# Side-chain chemistry at an antibody interface with a ribonuclease P protein

A surface that mixes lysine, arginine and histidine with exposed hydrophobic side chains poses a double problem: a binder must cover the nonpolar patches while compensating polar groups for the water they lose. Here that surface belongs to the ribonuclease P protein component of Candidatus Amesbacteria, and the binder is an antibody Fv. All structures and effects on binding described here are inferred by computation, not observed.

Target sequence: MLPRPRRLSRKDFLAAKSHGKSTRTPHFSLLTCSNNLSFSRFSIITSTKLHKSAVVRNRLRRQIYDQLSTISHQPSADIIIIPHHSMLNLPRAEIGPLLNQALSKITPGIS

Starting Fv: VH: QVQLQQSGDDLVKPGASVKLSCKASGYTFTSYYMDWIKQRPGQGLEWIGRIYPKDGSTYYNEIFKGKATLTVDISSSTAYIQLSSLSSEDSAVYFCARDNPDGGAMDYWGQGTSVTVSS VL: DIQMTQSPASLSASVGETVTITCRTSGDLVLEAAWYQQKQGKSPQLLVYNTKNLADGVPSRFSGSGSVTQYTLKISSLQPEDFGNYYCQHYLFEDLTFGGGTKVEIK

Predicted structure:
């Protein structure tokens, strides 16, 4: 489980949203903004549009945070993860590798 | 050199189905989403949904679920939309567009196919 | 659902004027905006992606800006070939939404 200091606050989330860069993958989108930290911070955004059940949405959030906690080298960036509907059906073992592949493509030139 | 060539215009009866095609050339077909967009006469643009040709995964605008079915044939680099249970509200121009995953933008569009549903 | 309000619905301007088209969203979570031009009887063409990046071949008199709930397309020094319809587009999650459109007419 990703520790709380590595999760975005509401203020930092709004800042990343306003001047971040976006990337889409088949299963999720990323919004990234450079930060002045030596580590990445993450937020996961879901709504009833993704799934009507809060239990289902929260299970996916926990799965994503669990996988993020295992990624050792990350860009110094604030990152919003927005799951697509297809991510709900991904095997747990595929979530981590897909996240790692997407994170490895983030360029440091963001601000 | 990127081209999206859509099938010819169609006149169909209410209650029937129609299948429209969009043949892609000039790029790696499996590397981009293909989106479908509806435009009724004198109206704005309505997003129908998208398909990822690499694995056939789809996502639809809620109002088009049950109306539209998106498919691809990778060997011919062709995307399809099937519209079912046609009514006068389905009379429109239908566009295909290549959807760039970086930035979520449709950078190349087909010429459009006009579907007219007549009673 | 994210609702978008594109304004104005229409405008008339002279060649050489600067015009501004605005797209506002009902929520506070929009990732990026894109802008398209559609001339009478033609397919839409991409002008701006990622809110402020010009598509290839688009003249520098077009510019995009904005964030969060308000996005703007500016056309500086309007040319005769610039009249037509303009649409904003954004996405949240997997959904894409187009604005209602703006008709730009030359006086």
């Amino acid at each position: 489980m990703l520790p709380r200091p590595r999760r975005l606050s509401r203020k930092d989330f709004l800042a990343a949203k306003s001047h971040g860069k976006s990337t889409r993958t088949p299963h999720f989108s990323l919004l990234t903004c450079s930060n002045n930290l030596s580590f990445s911070r993450f937020s996961i955004i879901t709504s009833t549009k993704l799934h009507k059940s809060a239990v289902v949405r929260n299970r996916l959030r926990r799965q994503i945070y669990d996988q993020l906690s295992t990624i050792s080298h990350q860009p110094s960036a604030d990152i919003i993860i927005i799951p697509h509907h297809s991510m709900l059906n991904l095997p747990r073992a595929e979530i981590g590798p897909l996240l790692n592949q997407a994170l490895s493509k983030i360029t440091p030139g963001i601000s | 050199q990127v081209q999206l060539q859509q099938s010819g215009d169609d006149l169909v009866k209410p209650g029937a189905s129609v299948k429209l095609s969009c043949k892609a050339s000039g790029y790696t077909f499996t590397s981009y989403y293909m989106d479908w967009i509806k435009q009724r006469p004198g109206q704005g643009l309505e997003w129908i949904g998208r398909i990822y040709p690499k694995d056939g995964s789809t996502y639809y605008n809620e109002i088009f679920k049950g109306k539209a079915t998106l498919t691809v044939d990778i060997s011919s680099s062709t995307a399809y939309i099937q519209l079912s249970s046609l009514s006068s509200e389905d009379s429109a121009v239908y566009f295909c567009a290549r959807d760039n995953p970086d930035g979520g933008a449709m950078d190349y569009w087909g010429q459009g196919t006009s579907v007219t549903v007549s009673s | 659902d994210i609702q978008m309000t594109q304004s104005p619905a229409s405008l008339s301007a002279s060649v050489g004027e600067t015009v501004t088209i605005t797209c506002r969203t009902s929520g506070d979570l929009v990732l990026e905006a894109a802008w398209y031009q559609q001339k009478q009887g033609k397919s839409p063409q991409l002008l701006v992606y990622n809110t402020k990046n010009l598509a290839d071949g688009v003249p520098s008199r077009f510019s995009g800006s904005g964030s969060v709930t308000q996005y703007t397309l500016k056309i500086s020094s309007l040319q005769p070939e610039d009249f037509g319809n303009y649409y904003c587009q954004h996405y949240l999650f997997e959904d894409l939404t187009f604005g209602g459109g703006t008709k730009v007419e030359i006086k």

The prefixes H: and L: mark the binder's heavy and light chains, each numbered sequentially; residues without a prefix belong to the target. Each mutant is made from, and compared with, the current lead, initially the starting Fv.

## CDR-L3 and the surrounding loops

H:Arg50Phe + L:Glu94Lys + L:Asp95Tyr is predicted to be very harmful. In the lead's CDR-L3, L:Asp95 forms a salt bridge with Lys49, while L:Glu94 lies against His84 and hydrogen-bonds to the His85 backbone. Losing these acids may outweigh any relief of repulsion between H:Arg50 and Arg24, but the mutant cannot be placed reliably on the target.

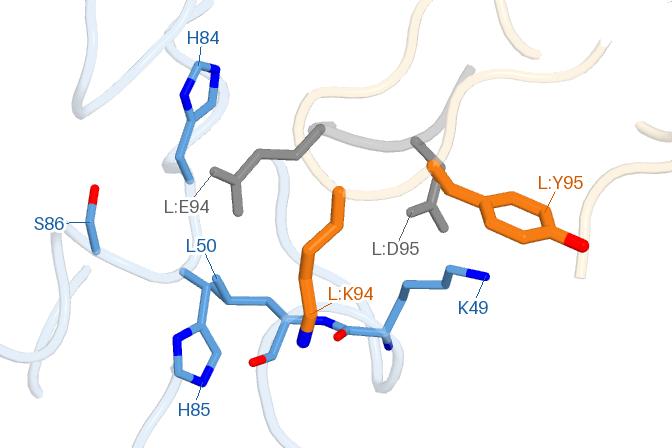
L:Glu94Lys + L:Asp95Tyr overlaid on the lead's pose near Lys49, His84 and His85, with old side chains gray, new ones orange and target residues blue. Dashes in these pictures mark polar contacts in a single prediction; a bond that most other predictions lack is treated as absent in the text.

H:Tyr59Ser + H:Pro101Gln + L:Leu31Ile ranks far lower and has no dependable binding geometry. In the lead, H:Tyr59 of CDR-H2 rests on His85, H:Pro101 grazes Arg24, and L:Leu31 of CDR-L1 meets the target's Leu31 and Ile82. Lost aromatic surface, a looser loop or altered branching could each contribute.

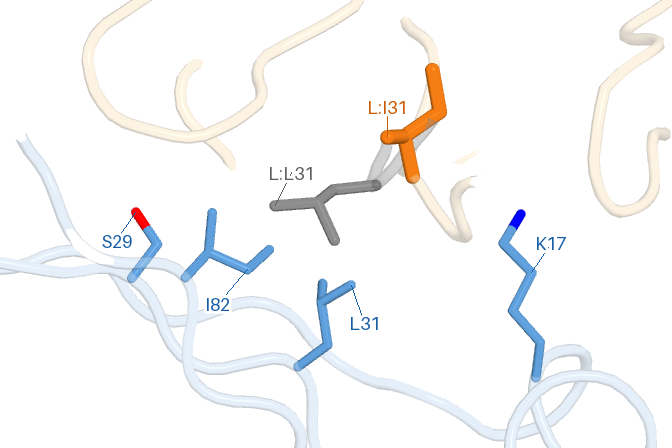
L:Leu31Ile beside target residues Lys17, Ser29, Leu31 and Ile82.

L:Tyr91Ile + L:Phe93Tyr + L:Glu94Asp ranks lower. The original CDR-L3 residues contact Arg24, the patch around Ile45 and Ile82, and His84 and His85, respectively. The new contacts are uncertain, though a hydroxyl may suit that nonpolar patch poorly, and the shorter side chains may miss their partners.

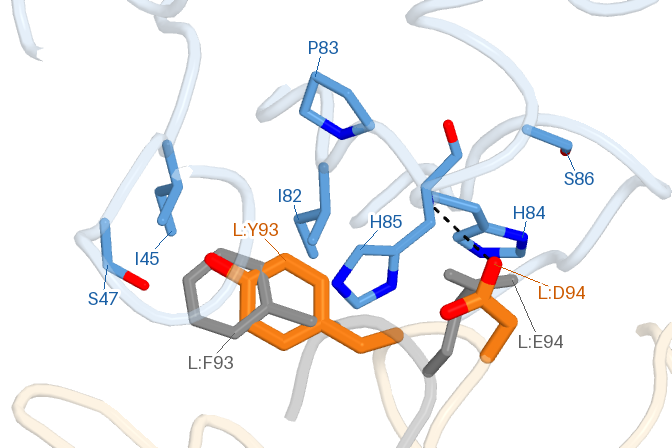
L:Phe93Tyr + L:Glu94Asp with Ile45, Ile82, His84 and His85.

## CDR-H3 and the strand around Arg24

H:Gly104Ser is predicted to be helpful and joins the current lead. Glycine at this CDR-H3 position only brushes Arg24, whereas serine hydrogen-bonds to Ser22 and Arg24. Nearby, H:Asp102 gains a hydrogen bond to Thr23, and the H:Gly103 backbone pairs with that of Ser22. A small hydroxyl thus appears to fasten the loop to the strand. Farther away, L:Phe93 gains packing against Lys49 and L:Glu94 loses its packing against His85.

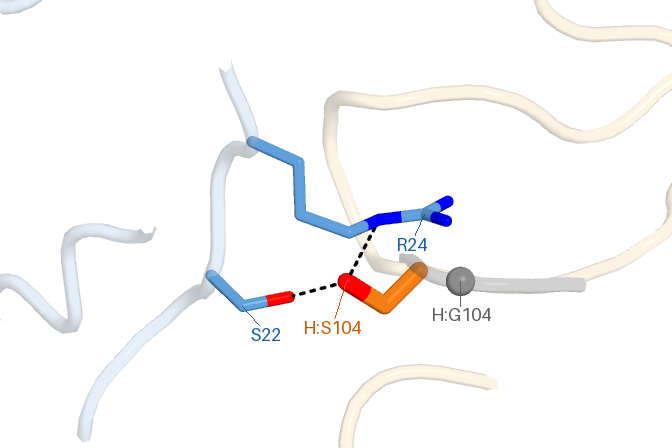
H:Gly104Ser next to Ser22 and Arg24.

For H:Tyr52Gln + H:Ser104Thr + L:Lys52Arg, the predicted effect is very harmful. It removes the CDR-H2 ring that covers Pro26 and adds a methyl group beside the hydroxyl serving Ser22 and Arg24; L:Lys52 has only a marginal contact with His19. Lost packing or crowding is plausible, but no reliable complex is available to distinguish them.

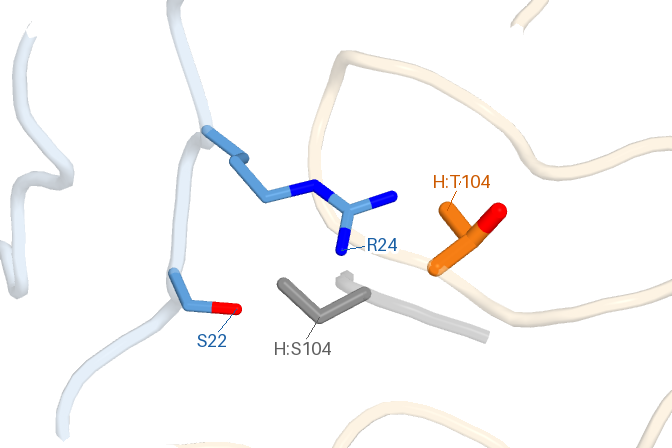
H:Ser104Thr next to Ser22 and Arg24.

H:Asp99Glu + H:Gly103Asn + L:Glu32Ser ranks far lower. The lead holds the strand through a salt bridge from H:Asp99 to Arg24 and hydrogen bonds from H:Gly103 and L:Glu32 to Ser22. Such interactions depend on reach and backbone shape, which may be why the mutant finds no well-defined position.

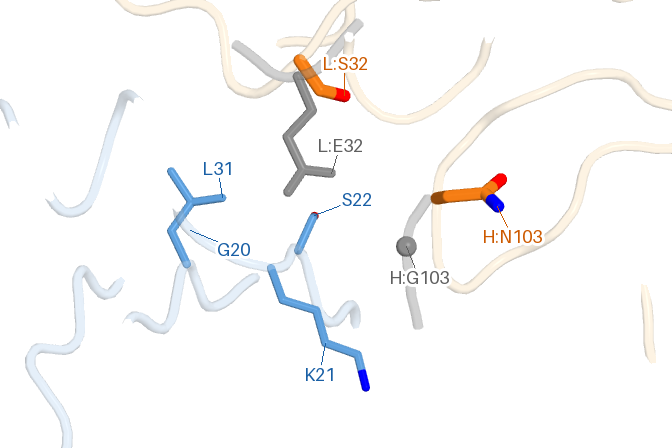
L:Glu32Ser + H:Gly103Asn near Gly20, Lys21 and Ser22.

H:Tyr33Val + H:Gly103Val + H:Ser104Asp is predicted to be strongly harmful, and its placement is unresolved. It removes the CDR-H1 ring lying against Arg24 and alters the glycine and serine that bond to Ser22. Aspartate might seem a natural partner for Arg24, but it cannot donate a side-chain hydrogen bond as serine does, and the adjacent valine may strain the loop.

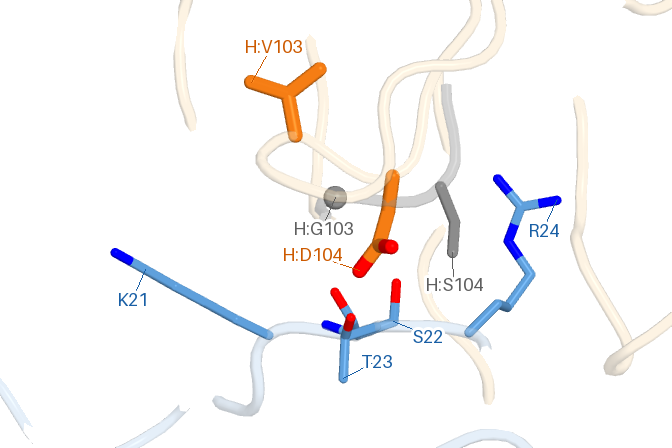
H:Ser104Asp + H:Gly103Val overlaid on the lead's pose along Lys21 to Arg24.

H:Pro101Tyr + H:Ser104Gly + L:Val30Ile ranks much lower, with no trustworthy arrangement on the target. In the lead, H:Pro101 shares a backbone hydrogen bond with Arg24, and L:Val30 skims Lys17. Restoring glycine removes the serine hydroxyl, but the starting Fv docks without it, so the other edits probably contribute.

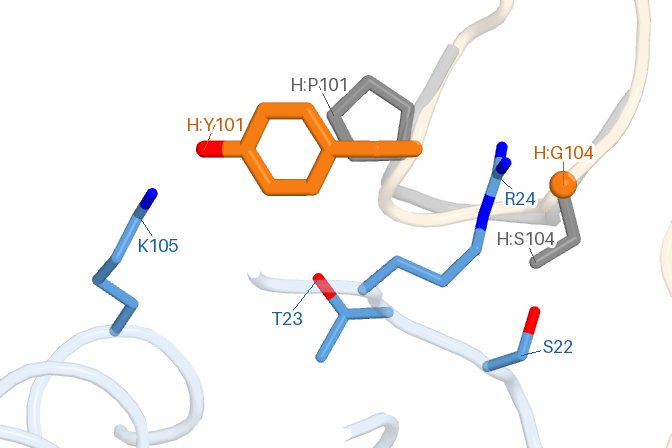
H:Pro101Tyr + H:Ser104Gly overlaid on the lead's pose near Ser22, Thr23, Arg24 and Lys105.

The prediction for H:Pro101Gln + H:Asp102Lys + L:Asp95Lys is very harmful. The replaced residues bond to the Arg24 backbone, Thr23 and Lys49, respectively. Although the new contacts cannot be assigned, exchanging acids for lysines probably creates repulsion at this basic surface.

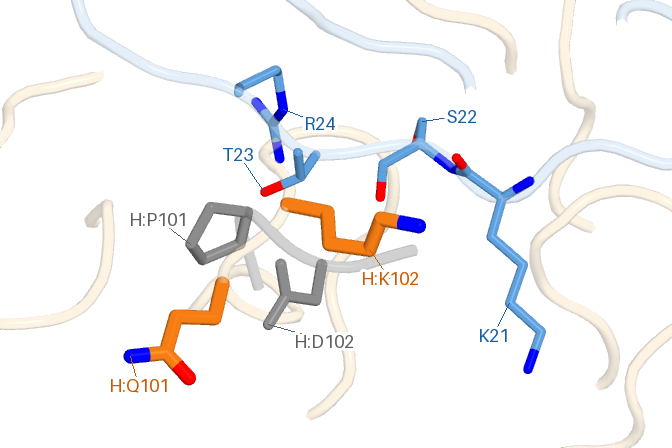
H:Pro101Gln + H:Asp102Lys overlaid on the lead's pose along Lys21 to Arg24.

## The light-chain loops and CDR-H1

L:Tyr91Phe ranks lower. Tyrosine both lies against Arg24 and hydrogen-bonds to it, whereas phenylalanine merely grazes Ser29. Hydrogen bonds to Ser22, Thr23 and His85 also disappear, despite new heavy-chain contacts with Pro26 and His85. This edit isolates the phenolic hydroxyl, which seems to hold the ring against the arginine.

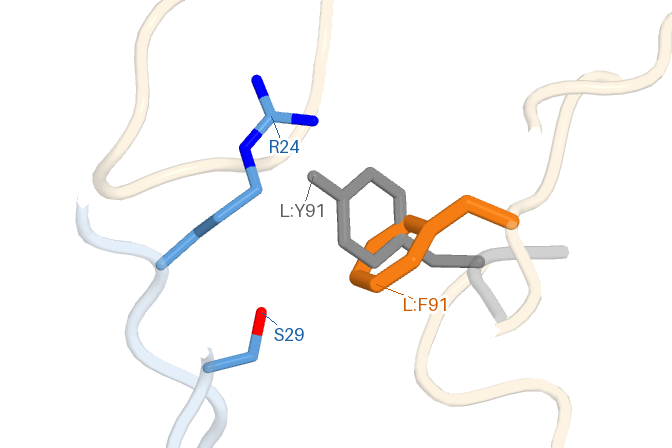
L:Tyr91Phe with Arg24 and Ser29.

L:Leu29Pro + L:Asn53Leu + L:Asp95Asn is predicted to be very harmful and yields no credible complex. In the lead, L:Leu29 lightly touches Lys17, Ile45 and Ser47, and L:Asn53 has no persistent partner. Proline may distort CDR-L1, while asparagine at L:95 lacks the charge to pair with Lys49.

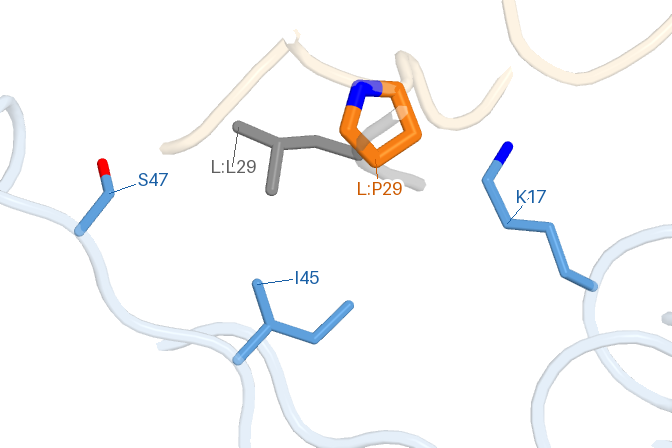
L:Leu29Pro near Lys17, Ile45 and Ser47.

H:Tyr33Gly + L:Asn50Val + L:Lys52Thr ranks far lower, leaving the binding mode uncertain. The original CDR-L2 residues only skim His19, Lys21 and Ser22, so their contacts explain little. Glycine at H:33 may leave a void where tyrosine meets Arg24.

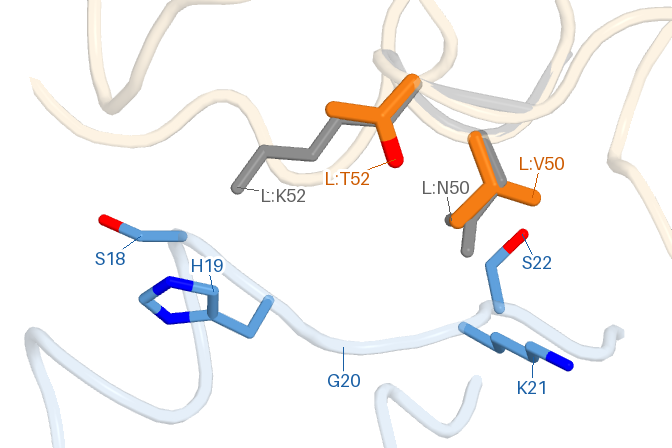
L:Asn50Val + L:Lys52Thr overlaid on the lead's pose along Ser18 to Ser22.

H:Tyr33Leu + L:Leu29Trp + L:Val30Ala ranks higher and becomes the current lead. The Fv shifts, and the light contacts of CDR-L1 become closer ones: L:Trp29 presses against the target's Lys17 and Leu31, while L:Ala30 fits against His19 and Gly20 and forms a backbone hydrogen bond with Lys17. A broad indole beside a small residue plausibly fills space while letting the backbone approach.

H:Leu33 meets Pro26 instead of Arg24, and packing is gained at His27, His85 and, through H:Pro101, Arg24. CDR-H3 gives up its hydrogen bond to Thr23 and its backbone pairing with Ser22 and Arg24. No edit can be credited individually.

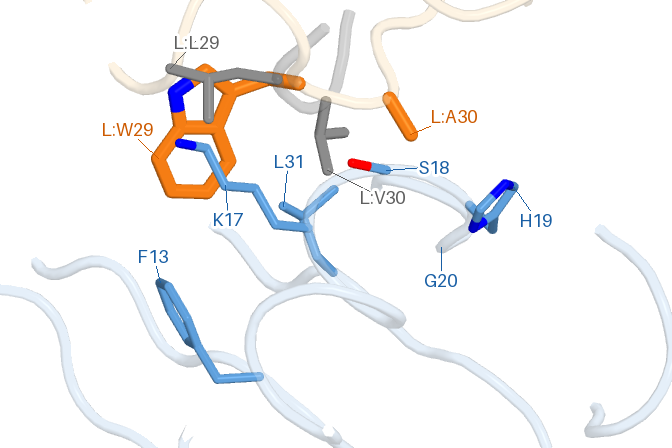
L:Val30Ala + L:Leu29Trp near target Phe13, Lys17, His19, Gly20 and Leu31, with the previous binder overlaid on the new pose.

## The interface rim

H:Asp102Pro + H:Met106Leu + L:Leu92Tyr is predicted to be helpful, and all three edits are carried forward. Position H:102 trades a faint contact with Lys105 for a faint one with Arg24; the other positions make no lasting target contact before or after. Contacts do not explain the gain, which might reflect loop stiffening or packing within the Fv.

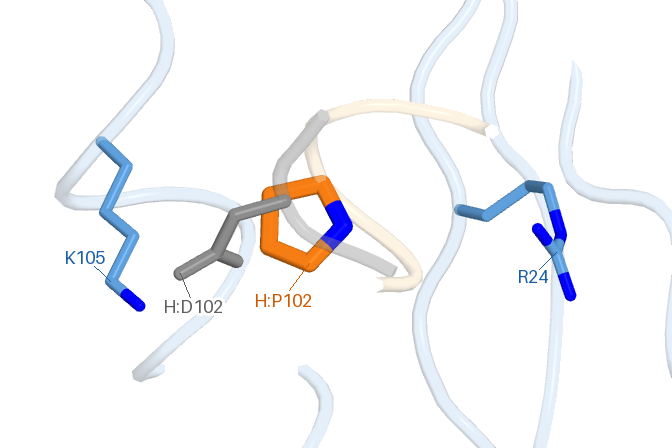
H:Asp102Pro with Arg24 and Lys105.

H:Asp55Thr is predicted to be harmless, ranking about level with the current lead, and is not retained. Either side chain at this CDR-H2 position only just reaches His27, suggesting that its charge matters little.

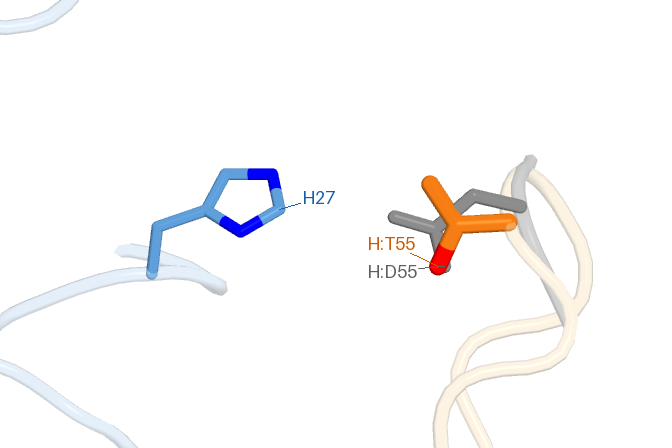
H:Asp55Thr beside His27.

## The whole interface

The best design overall carries H:Tyr33Leu + H:Asp102Pro + H:Gly104Ser + H:Met106Leu + L:Leu29Trp + L:Val30Ala + L:Leu92Tyr. It ranks far higher than the starting Fv, and its interface is modelled with confidence.

Final Fv: VH: QVQLQQSGDDLVKPGASVKLSCKASGYTFTSYLMDWIKQRPGQGLEWIGRIYPKDGSTYYNEIFKGKATLTVDISSSTAYIQLSSLSSEDSAVYFCARDNPPGSALDYWGQGTSVTVSS VL: DIQMTQSPASLSASVGETVTITCRTSGDWALEAAWYQQKQGKSPQLLVYNTKNLADGVPSRFSGSGSVTQYTLKISSLQPEDFGNYYCQHYYFEDLTFGGGTKVEIK

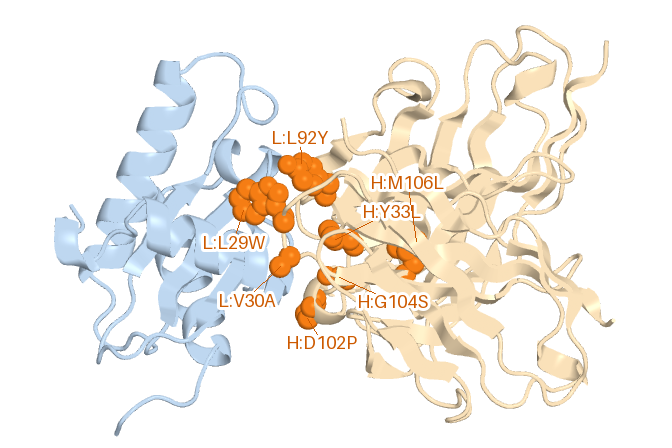
The final complex, with the target pale blue, the binder pale orange and side chains that differ from the start as orange spheres.

The predictions favor acids opposite the target's basic residues: H:Asp99 at Arg24, L:Asp95 at Lys49 and L:Asp28 at Lys17, with L:Glu94 beside His84 and His85. Near Arg24 they favor hydroxyls, the only preferences isolated by single edits: tyrosine over phenylalanine at L:91 and serine over glycine at H:104, although that serine is not among the final model's main contacts.

For packing, they favor a large aromatic at L:29, which in the final model covers the target's Phe13, Lys17, Leu31, Ile45 and Ile80, next to a small residue at L:30. L:Phe93 covers Ile82, H:Tyr59 meets His85, and H:Leu33, H:Tyr52 and H:Pro101 surround Pro26.

They disfavor combinations that remove or reverse the CDR-L3 negative charges, enlarge H:Gly103 or H:Ser104, or put proline at L:29 or glycine at H:33. Those edits are seen only alongside others, so the cost of each alone remains unknown.